# A nanobody against a DUF2249 domain-containing protein

We started from a nanobody set against a DUF2249 domain-containing protein from Gammaproteobacteria. The structures and every effect on binding came from computer prediction, with nothing measured at the bench.

The target: MEVSLDVSMLEPCEPLDRTLESVEQLKEGDYLLVIHRKEPLLLYPLLAQRGFCYRLRKGGPSVYQVLIWREQDAAAEAAVNKRLAGN

The starting nanobody: QVQLQESGGGLVQPGGSLRLSCAASGSDFPIVRMGWYRQAPGKQRELVAAITLDLTPTYADSVKGRFTISRDNAKNTVYLQMNSLKPEDTAVYYCTARDIESPPPYWGQGTQVTVSS

Backbone model:
């Protein structure tokens, strides 16, 4: 199931904290869709260290979507792949 | 391409011990997380233990106090010392590794651990 978090209007540094808080609550089979105004480059190594996978999808100018799921969660990965394929 | 070489599984009696090893090779980037997941028949793959490059471990509640994860950064090798083994620990144990540049994890081929009298 898609869980959505829009941080595009939050103050600097707050999007990172809210994203990390949200991914720790992911249930099996779920992925998080995070909406940013800028590409969140500082997030990626933290996700890897904490056992999360991600995919970046650009939604247009200043619209960056990051799909995040637990690295072992095959059902969530399949759902992300289907979402990116437009199904 | 990162390659993972696992070893150390087998058959052991309840209360026994095993030590798993997994060496990562072929990475052009730092390996920021290594660890072990396990999968029993009919169950989903679950975290057992993981350790970061700074040697900070994380354990599943079911193994705390019985299993110890450690890591040799010079060899990119992770170890899992499994003590006080129980029949419920029976599973295929998969090594995993994450480098700083790759979103998909690398997975070992799996090592069978069987705890039975």
């Amino acid at each position: 199931m898609e869980v959505s978090l829009d941080v595009s209007m939050l103050e600097p540094c707050e999007p990172l904290d809210r994203t990390l808080e949200s991914v720790e609550q992911l249930k099996e089979g779920d992925y998080l869709l995070v909406i940013h105004r800028k590409e969140p480059l500082l997030l990626y190594p933290l996700l890897a260290q904490r056992g999360f996978c991600y995919r970046l999808r650009k939604g247009g100018p200043s619209v960056y979507q990051v799909l995040i799921w637990r690295e072992q969660d095959a059902a969530a990965e399949a759902a992300v792949n289907k979402r990116l394929a437009g199904n | 391409q990162v390659q993972l070489q696992e070893s150390g599984g087998g058959l052991v009696q309840p209360g026994g011990s095993l030590r798993l090893s997994c060496a990562a090779s072929g990475s052009d980037f730092p390996i920021v997380r290594m660890g072990w997941y396990r999968q029993a028949p009919g169950k989903q793959r679950e975290l057992v233990a993981a350790i970061t490059l700074d040697l900070t471990p994380t354990y599943a509640d079911s193994v705390k106090g019985r299993f110890t994860i450690s890591r040799d950064n010079a060899k990119n090798t992770v170890y899992l010392q499994m003590n006080s083994l129980k029949p419920e620990d029976t599973a295929v144990y998969y090594c995993t590794a994450r480098d700083i540049e790759s979103p998909p994890p690398y997975w070992g081929q799996g090592t069978q651990v069987t705890v039975s009298s």

Numbering ran sequentially along each chain, with no antibody scheme. The nanobody sat across a target helix and the strand that follows it. Its Val32 and Ile100 lay on the helix, at target Ala48, Gln49 and Pro45, while Pro103 and Pro105 of its CDR3 loop lay on the strand, at target Tyr54 and Cys53. Binder Arg33 and Arg98 formed salt bridges with target Glu71, which also accepted a hydrogen bond from the framework's Tyr37.

Every mutation was in the binder, and each design was built on and compared with the current lead, the best design up to that point.

## CDR3 and the arginine in CDR1

The first design combined isoleucine 100 to glutamate with proline 104 to leucine, and the predicted verdict was strongly beneficial. Pro104 had only grazed target Cys53, whereas leucine packed against both Cys53 and Trp69. Binder Pro103 gained a backbone hydrogen bond with target Tyr54, although Glu100 loosened the contact with Pro45 and binder Trp107 left target Gln72. Leucine covering a nonpolar patch was the likeliest explanation, but it was not tested alone. This became the current lead.

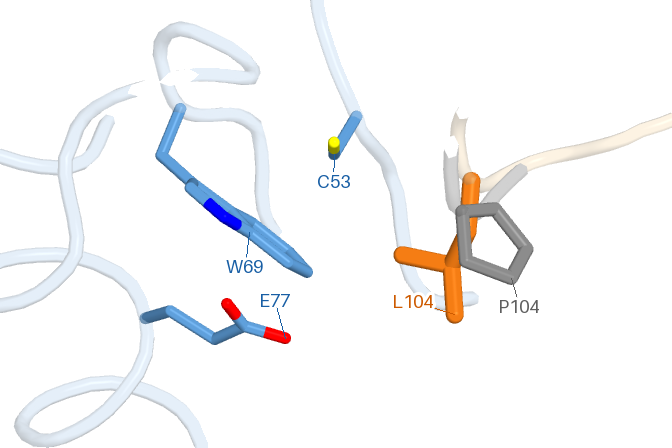
Proline 104 to leucine beside target Cys53, Trp69 and Glu77, with the old side chain gray, the new one orange and the target's residues blue. These views use one predicted model apiece and draw its polar contacts as dashes; only those that persist from model to model count as bonds in the text.

Introducing arginine 33 to tyrosine and glutamate 100 to aspartate sharply lowered the predicted affinity. No reliable pose emerged. Arg33 had hydrogen-bonded to the backbone of target Gln49 and paired with Glu71, and an uncharged tyrosine could not replace that salt bridge. Glu100 had contributed little contact, so suspicion fell mainly on position 33.

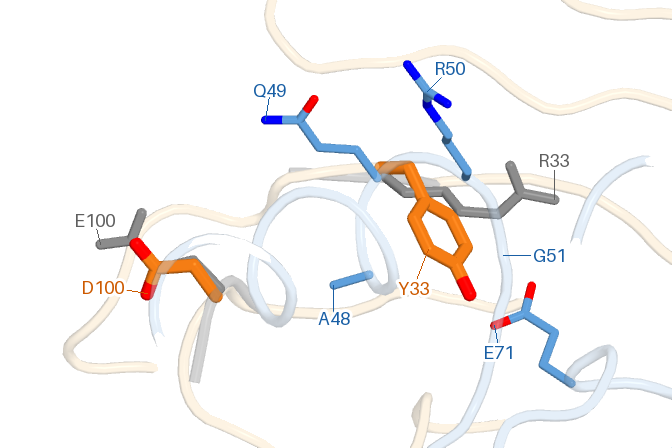
Arginine 33 to tyrosine and glutamate 100 to aspartate, laid onto the earlier pose near target Gln49, Gly51 and Glu71.

The binder was next altered by glutamate 101 to tyrosine and serine 102 to alanine, and its modelled grip tightened. Both old residues had merely brushed target Tyr54. Tyr101 packed against target Tyr44 and Pro45 and made a backbone hydrogen bond to Tyr54, while Ala102 stayed peripheral. Binder Thr52 and Glu100 also settled against target Gln49 and Pro45, respectively. An aromatic ring plausibly suited this nonpolar end of the helix better than a carboxylate. Both mutations were carried forward.

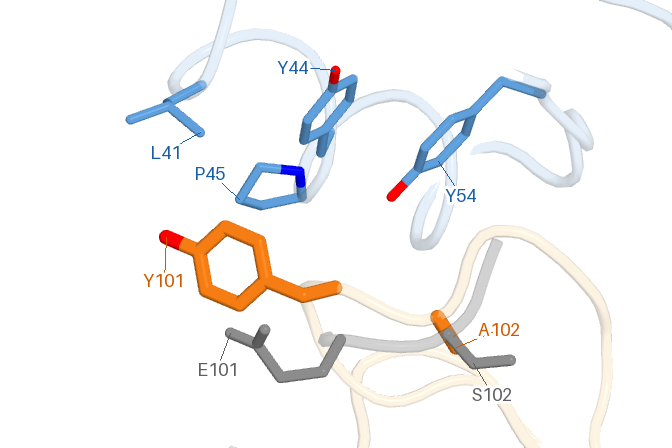
Glutamate 101 to tyrosine and serine 102 to alanine, with target Leu41, Tyr44, Pro45 and Tyr54.

The pairing of arginine 33 to asparagine with leucine 104 to isoleucine seemed, in the prediction, to hurt badly. The binder could no longer be placed with confidence. Asparagine was too short and lacked the charge to pair with target Glu71, and isoleucine may also have fitted differently against Cys53 and Trp69.

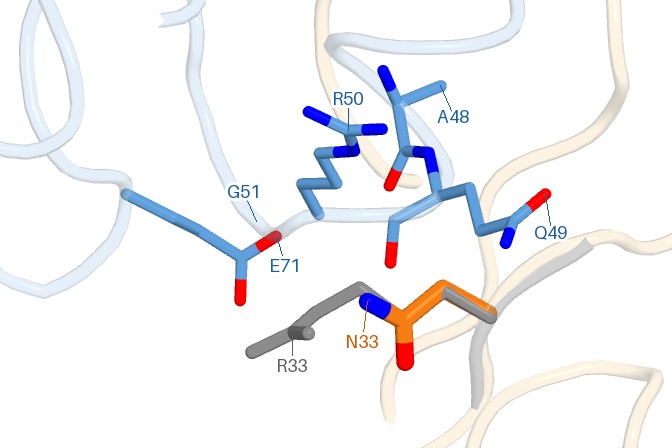
Arginine 33 to asparagine, laid onto the earlier pose beside target Gln49, Gly51 and Glu71.

## CDR3 along the target strand

Taken together, alanine 102 to leucine and proline 105 to arginine appeared to strongly disfavor predicted binding. The pose became uncertain. Pro105 had rested on target Cys53 and Glu71, and Ala102 had lightly touched Ala48 and Tyr54. Extra bulk, or the loss of proline's rigidity, may have disturbed the loop. An acidic neighbor was evidently no guarantee that another arginine would help.

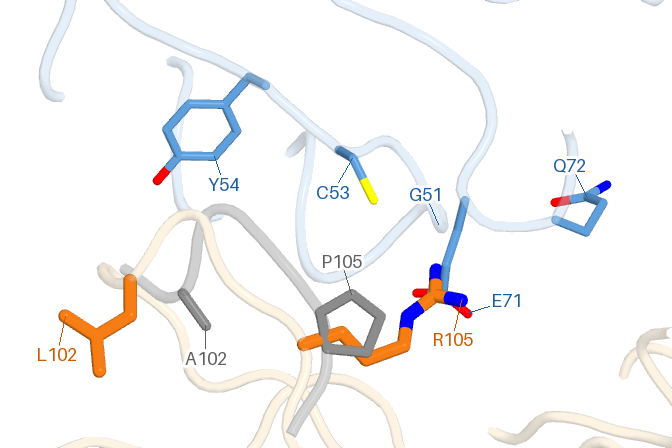
Proline 105 to arginine and alanine 102 to leucine, laid onto the earlier pose near target Cys53, Tyr54 and Glu71.

For tyrosine 101 to lysine with alanine 102 to glycine, the computed verdict was detrimental. Lysine gave up the packing on target Tyr44 and Pro45 and the hydrogen bond to Tyr54, and binder Glu100 slipped off Pro45. Binder Trp107 regained target Gln72, apparently too little to offset a missing ring and a more flexible loop.

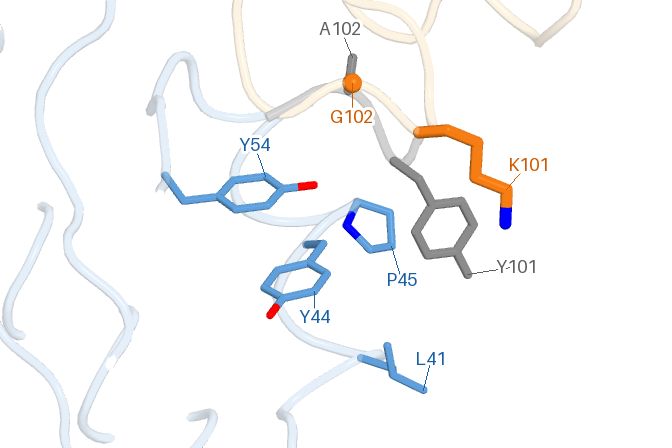
Tyrosine 101 to lysine and alanine 102 to glycine, with target Tyr44, Pro45 and Tyr54.

Introducing valine 32 to isoleucine and arginine 98 to lysine greatly reduced the expected affinity. Ile32 kept valine's contacts with target Ala48 and Gln49. Lys98 still reached Ala48 and the backbone of Phe52, but lost the salt bridge with Glu71, and binder Arg33 and Pro105 lost some packing. Arginine's broad guanidinium group could probably serve the backbone and the carboxylate at once, where lysine's single amine could not.

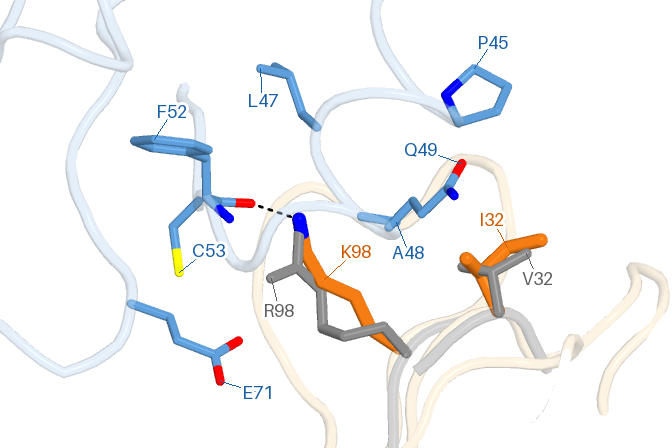
Arginine 98 to lysine and valine 32 to isoleucine, with target Ala48, Gln49, Phe52 and Glu71.

With proline 103 to leucine and leucine 104 to aspartate, the modelled grip loosened considerably. Leu103 packed on target Tyr54 and Arg55 but lost the backbone hydrogen bond. Asp104 left Cys53 and Trp69 for a salt bridge with Arg55, which brought it near the like charge of Glu77. Several helix contacts disappeared as framework contacts appeared, suggesting that the binder had shifted.

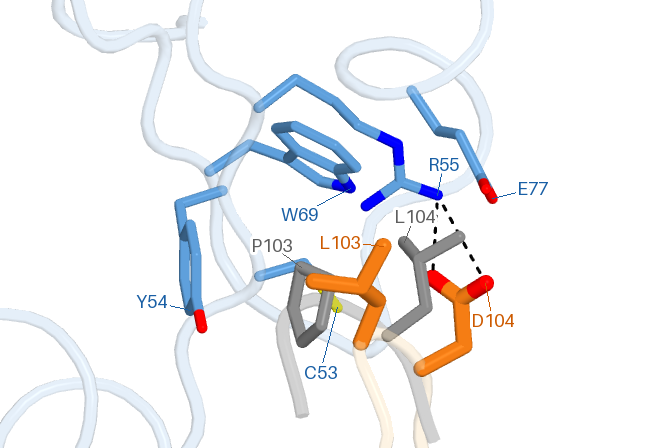
Proline 103 to leucine and leucine 104 to aspartate, with target Tyr54, Arg55, Trp69 and Glu77.

## The target helix and its surroundings

Changing phenylalanine 29 to tyrosine and glutamate 100 to isoleucine seemed to help predicted binding. Position 29, in CDR1, made no lasting target contact in either form, and the restored Ile100 packed on target Pro45 as glutamate had. The contacts did not explain the gain, though a nonpolar side chain was a natural partner for a proline ring. This design became the current lead.

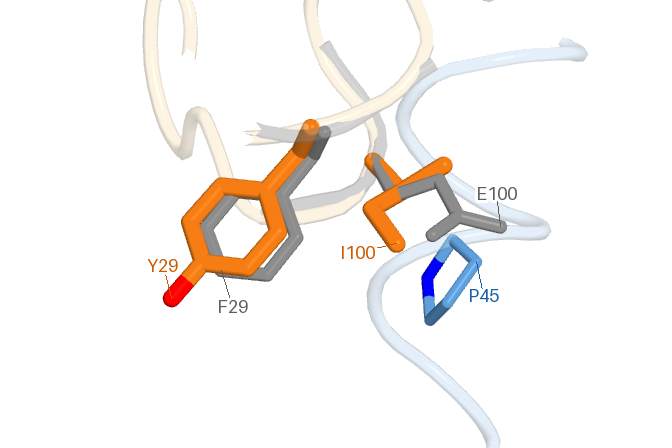
Glutamate 100 to isoleucine and phenylalanine 29 to tyrosine, with target Pro45.

As a pair, arginine 33 to lysine and tyrosine 101 to phenylalanine appeared highly unfavorable in the prediction. No dependable pose was found. Lysine kept the charge but changed the reach toward target Glu71, and phenylalanine kept the ring that had lain on Pro45 but dropped its hydroxyl. Either could have been responsible.

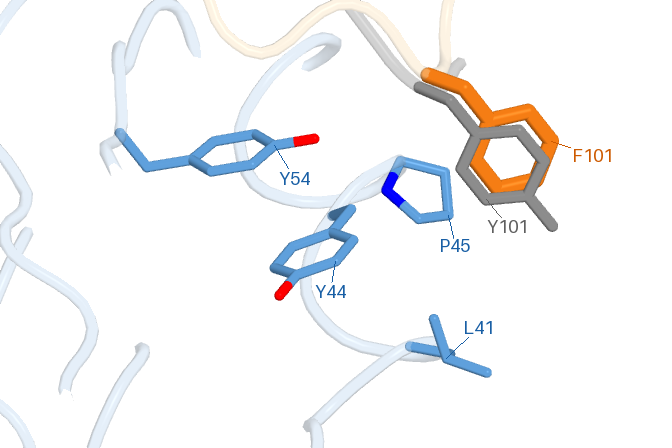
Tyrosine 101 to phenylalanine, with target Leu41, Tyr44, Pro45 and Tyr54.

Valine 32 to phenylalanine with aspartate 99 to threonine was predicted to be strongly detrimental. Phe32 kept target Gln49 but traded Ala48 for Pro45, while position 99 still only skimmed Ala48. In the framework, Leu47 left target Gln72 and Gln44 met target Glu28. The larger ring may have tilted the binder.

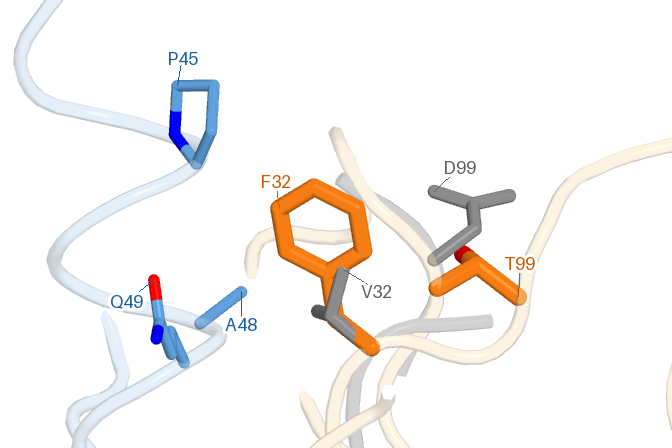
Valine 32 to phenylalanine and aspartate 99 to threonine, with target Pro45, Ala48 and Gln49.

## The base and tip of CDR3

Introducing threonine 96 to valine and leucine 104 to valine kept the predicted affinity about the same. Position 96 lost only a faint contact with target Glu71, and Val104 still packed on Cys53 and Trp69. That patch seemed to accept a smaller nonpolar residue. The current lead was retained.

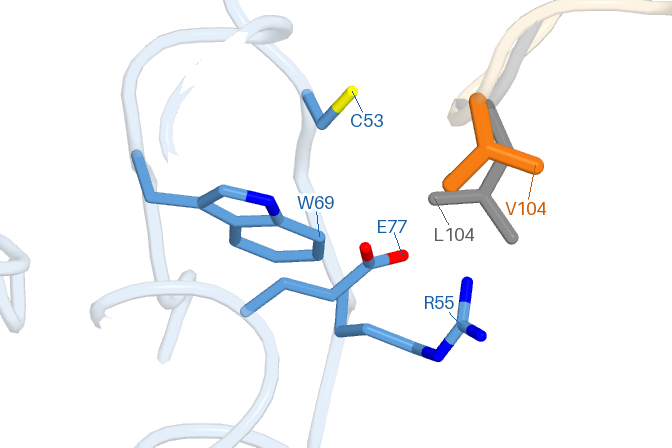
Leucine 104 to valine, with target Cys53, Arg55, Trp69 and Glu77.

When the binder was altered by arginine 98 to alanine and proline 103 to lysine, its computed grip weakened severely. There was no trustworthy pose. Alanine could not supply arginine's bonds to target Phe52 and Glu71, and lysine removed a proline that had probably held the backbone in register with target Tyr54.

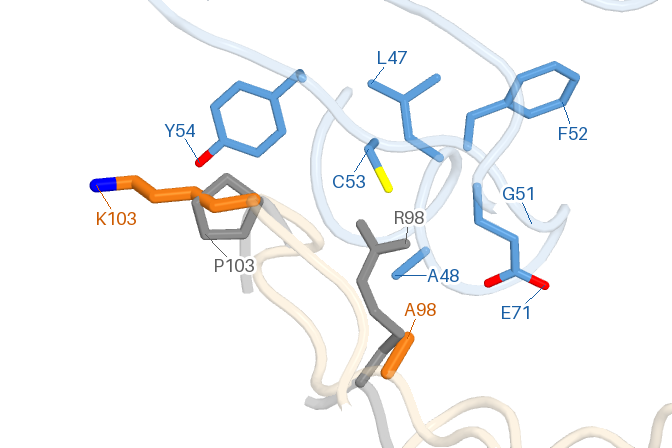
Arginine 98 to alanine and proline 103 to lysine, with target Phe52, Tyr54 and Glu71.

The combination of arginine 33 to glycine and tyrosine 101 to phenylalanine seemed to hurt predicted binding greatly. Again the placement was uncertain. Glycine left no side chain for target Gln49, Gly51 or Glu71. Because Phe101 had appeared only alongside a loss of Arg33, its own effect remained unknown.

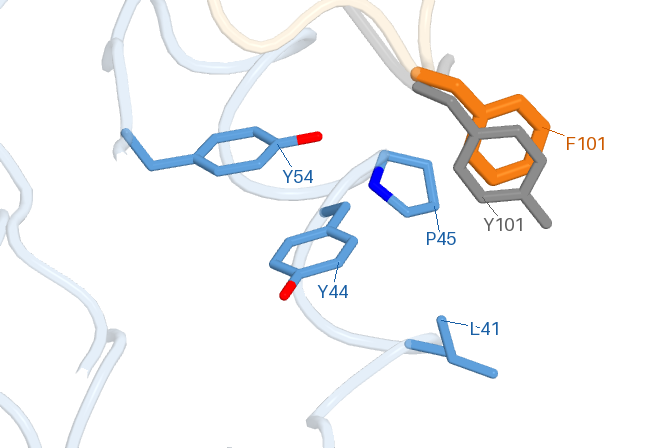
Tyrosine 101 to phenylalanine, beside target Tyr44, Pro45 and Tyr54.

Together, aspartate 54 to glutamate and tyrosine 101 to glycine appeared to weigh heavily against modelled binding. In CDR2, the longer Glu54 gained a hydrogen bond to target Gln49. Gly101 kept the backbone bond to target Tyr54 but lost the packing on Pro45, and the framework again exchanged target Gln72 for Glu28. This suggested that the ring mattered beyond the backbone bond.

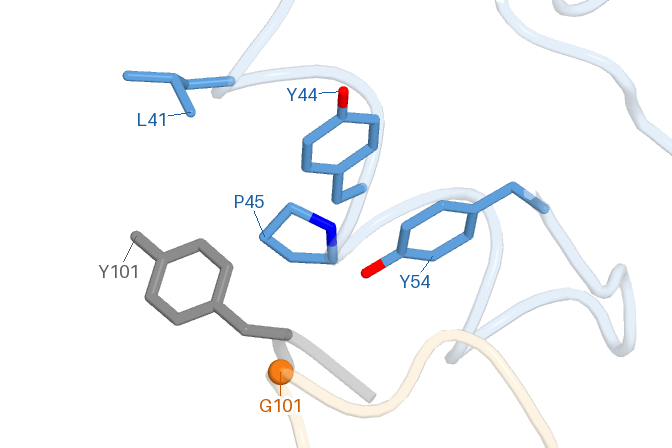
Tyrosine 101 to glycine, with target Tyr44, Pro45 and Tyr54.

For isoleucine 100 to aspartate with tyrosine 101 to tryptophan, the predicted verdict was severely detrimental. No convincing pose formed. Both original residues had packed on target Pro45, where a short, charged side chain and a bulkier ring may each have fitted poorly.

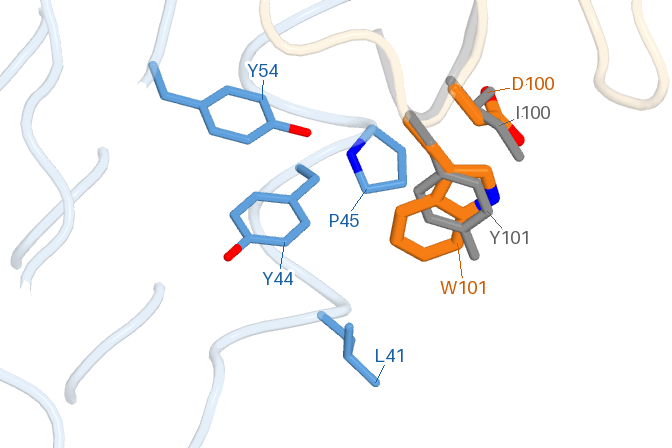
Tyrosine 101 to tryptophan and isoleucine 100 to aspartate, with target Tyr44, Pro45 and Tyr54.

## Around target Glu71 and Tyr54

Introducing arginine 98 to isoleucine and proline 105 to histidine steeply lowered the expected affinity. The binder's position was unresolved. Isoleucine could bond with neither the backbone of target Phe52 nor Glu71, and histidine replaced the proline that had rested on that same glutamate.

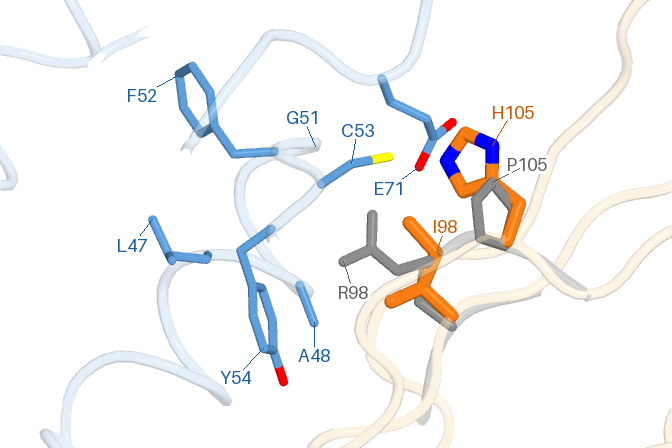
Arginine 98 to isoleucine and proline 105 to histidine, laid onto the earlier pose near target Phe52, Cys53 and Glu71.

With threonine 96 to alanine and proline 103 to glycine, the modelled grip became much looser. Gly103 kept the backbone hydrogen bond with target Tyr54 but no longer packed against it. Ala96 lost a marginal contact with Glu71, and binder Leu47 left target Gln72. Since valine had been tolerated at 96, losing proline's ring and stiffness was the likelier cause.

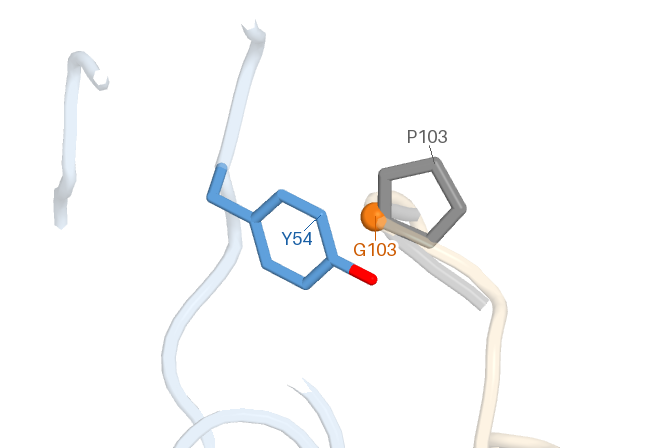
Proline 103 to glycine, with target Tyr54.

Changing arginine 98 to lysine and isoleucine 100 to leucine seemed to do great harm to predicted binding. Leu100 still packed on target Pro45, but Lys98 again held Ala48 and Phe52 without reaching Glu71, and binder Thr52 left target Gln49. Both Lys98 designs thus pointed to the missing salt bridge.

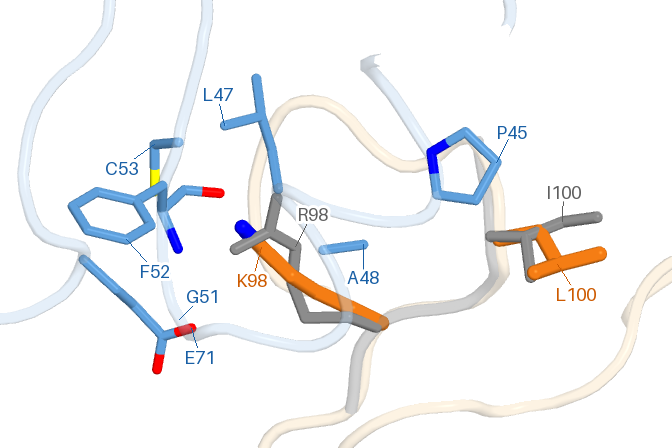
Arginine 98 to lysine and isoleucine 100 to leucine, with target Pro45, Phe52 and Glu71.

## The whole interface

The best design overall carried phenylalanine 29 to tyrosine, glutamate 101 to tyrosine, serine 102 to alanine and proline 104 to leucine, with isoleucine back at 100. It was predicted to bind far better than the start, with a confidently modelled interface.

Its sequence: QVQLQESGGGLVQPGGSLRLSCAASGSDYPIVRMGWYRQAPGKQRELVAAITLDLTPTYADSVKGRFTISRDNAKNTVYLQMNSLKPEDTAVYYCTARDIYAPLPYWGQGTQVTVSS

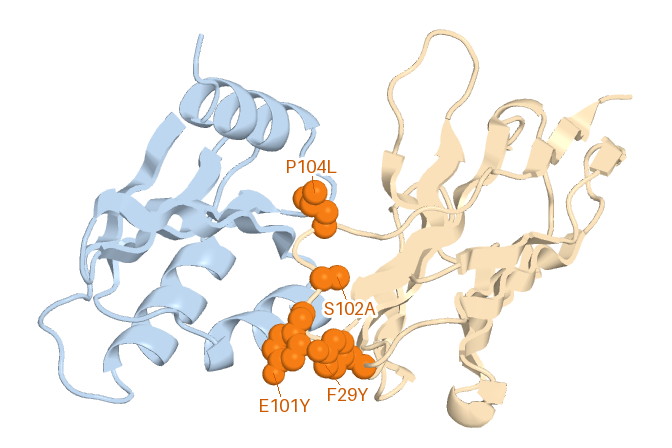
The final complex, with the target pale blue, the binder pale orange and side chains that differ from the start as orange spheres.

Mutations always came in pairs, so the lessons for single positions were inferences. The predictions favored arginines at binder positions 33 and 98, both paired with target Glu71, with Tyr37 alongside. On the target helix, they favored a compact Val32 against Ala48 and Gln49, and Ile100 and the ring of Tyr101 against Pro45. Along the strand, they favored a small residue at 102, prolines at 103 and 105, and a nonpolar leucine or valine at 104 against target Cys53 and Trp69.

They disfavored replacing either arginine, even with lysine, as well as adding bulk at 32 or 102, stripping the rings from 101 or 103, and putting an acid at 104. New polar contacts did not rescue the designs that gave up this packing.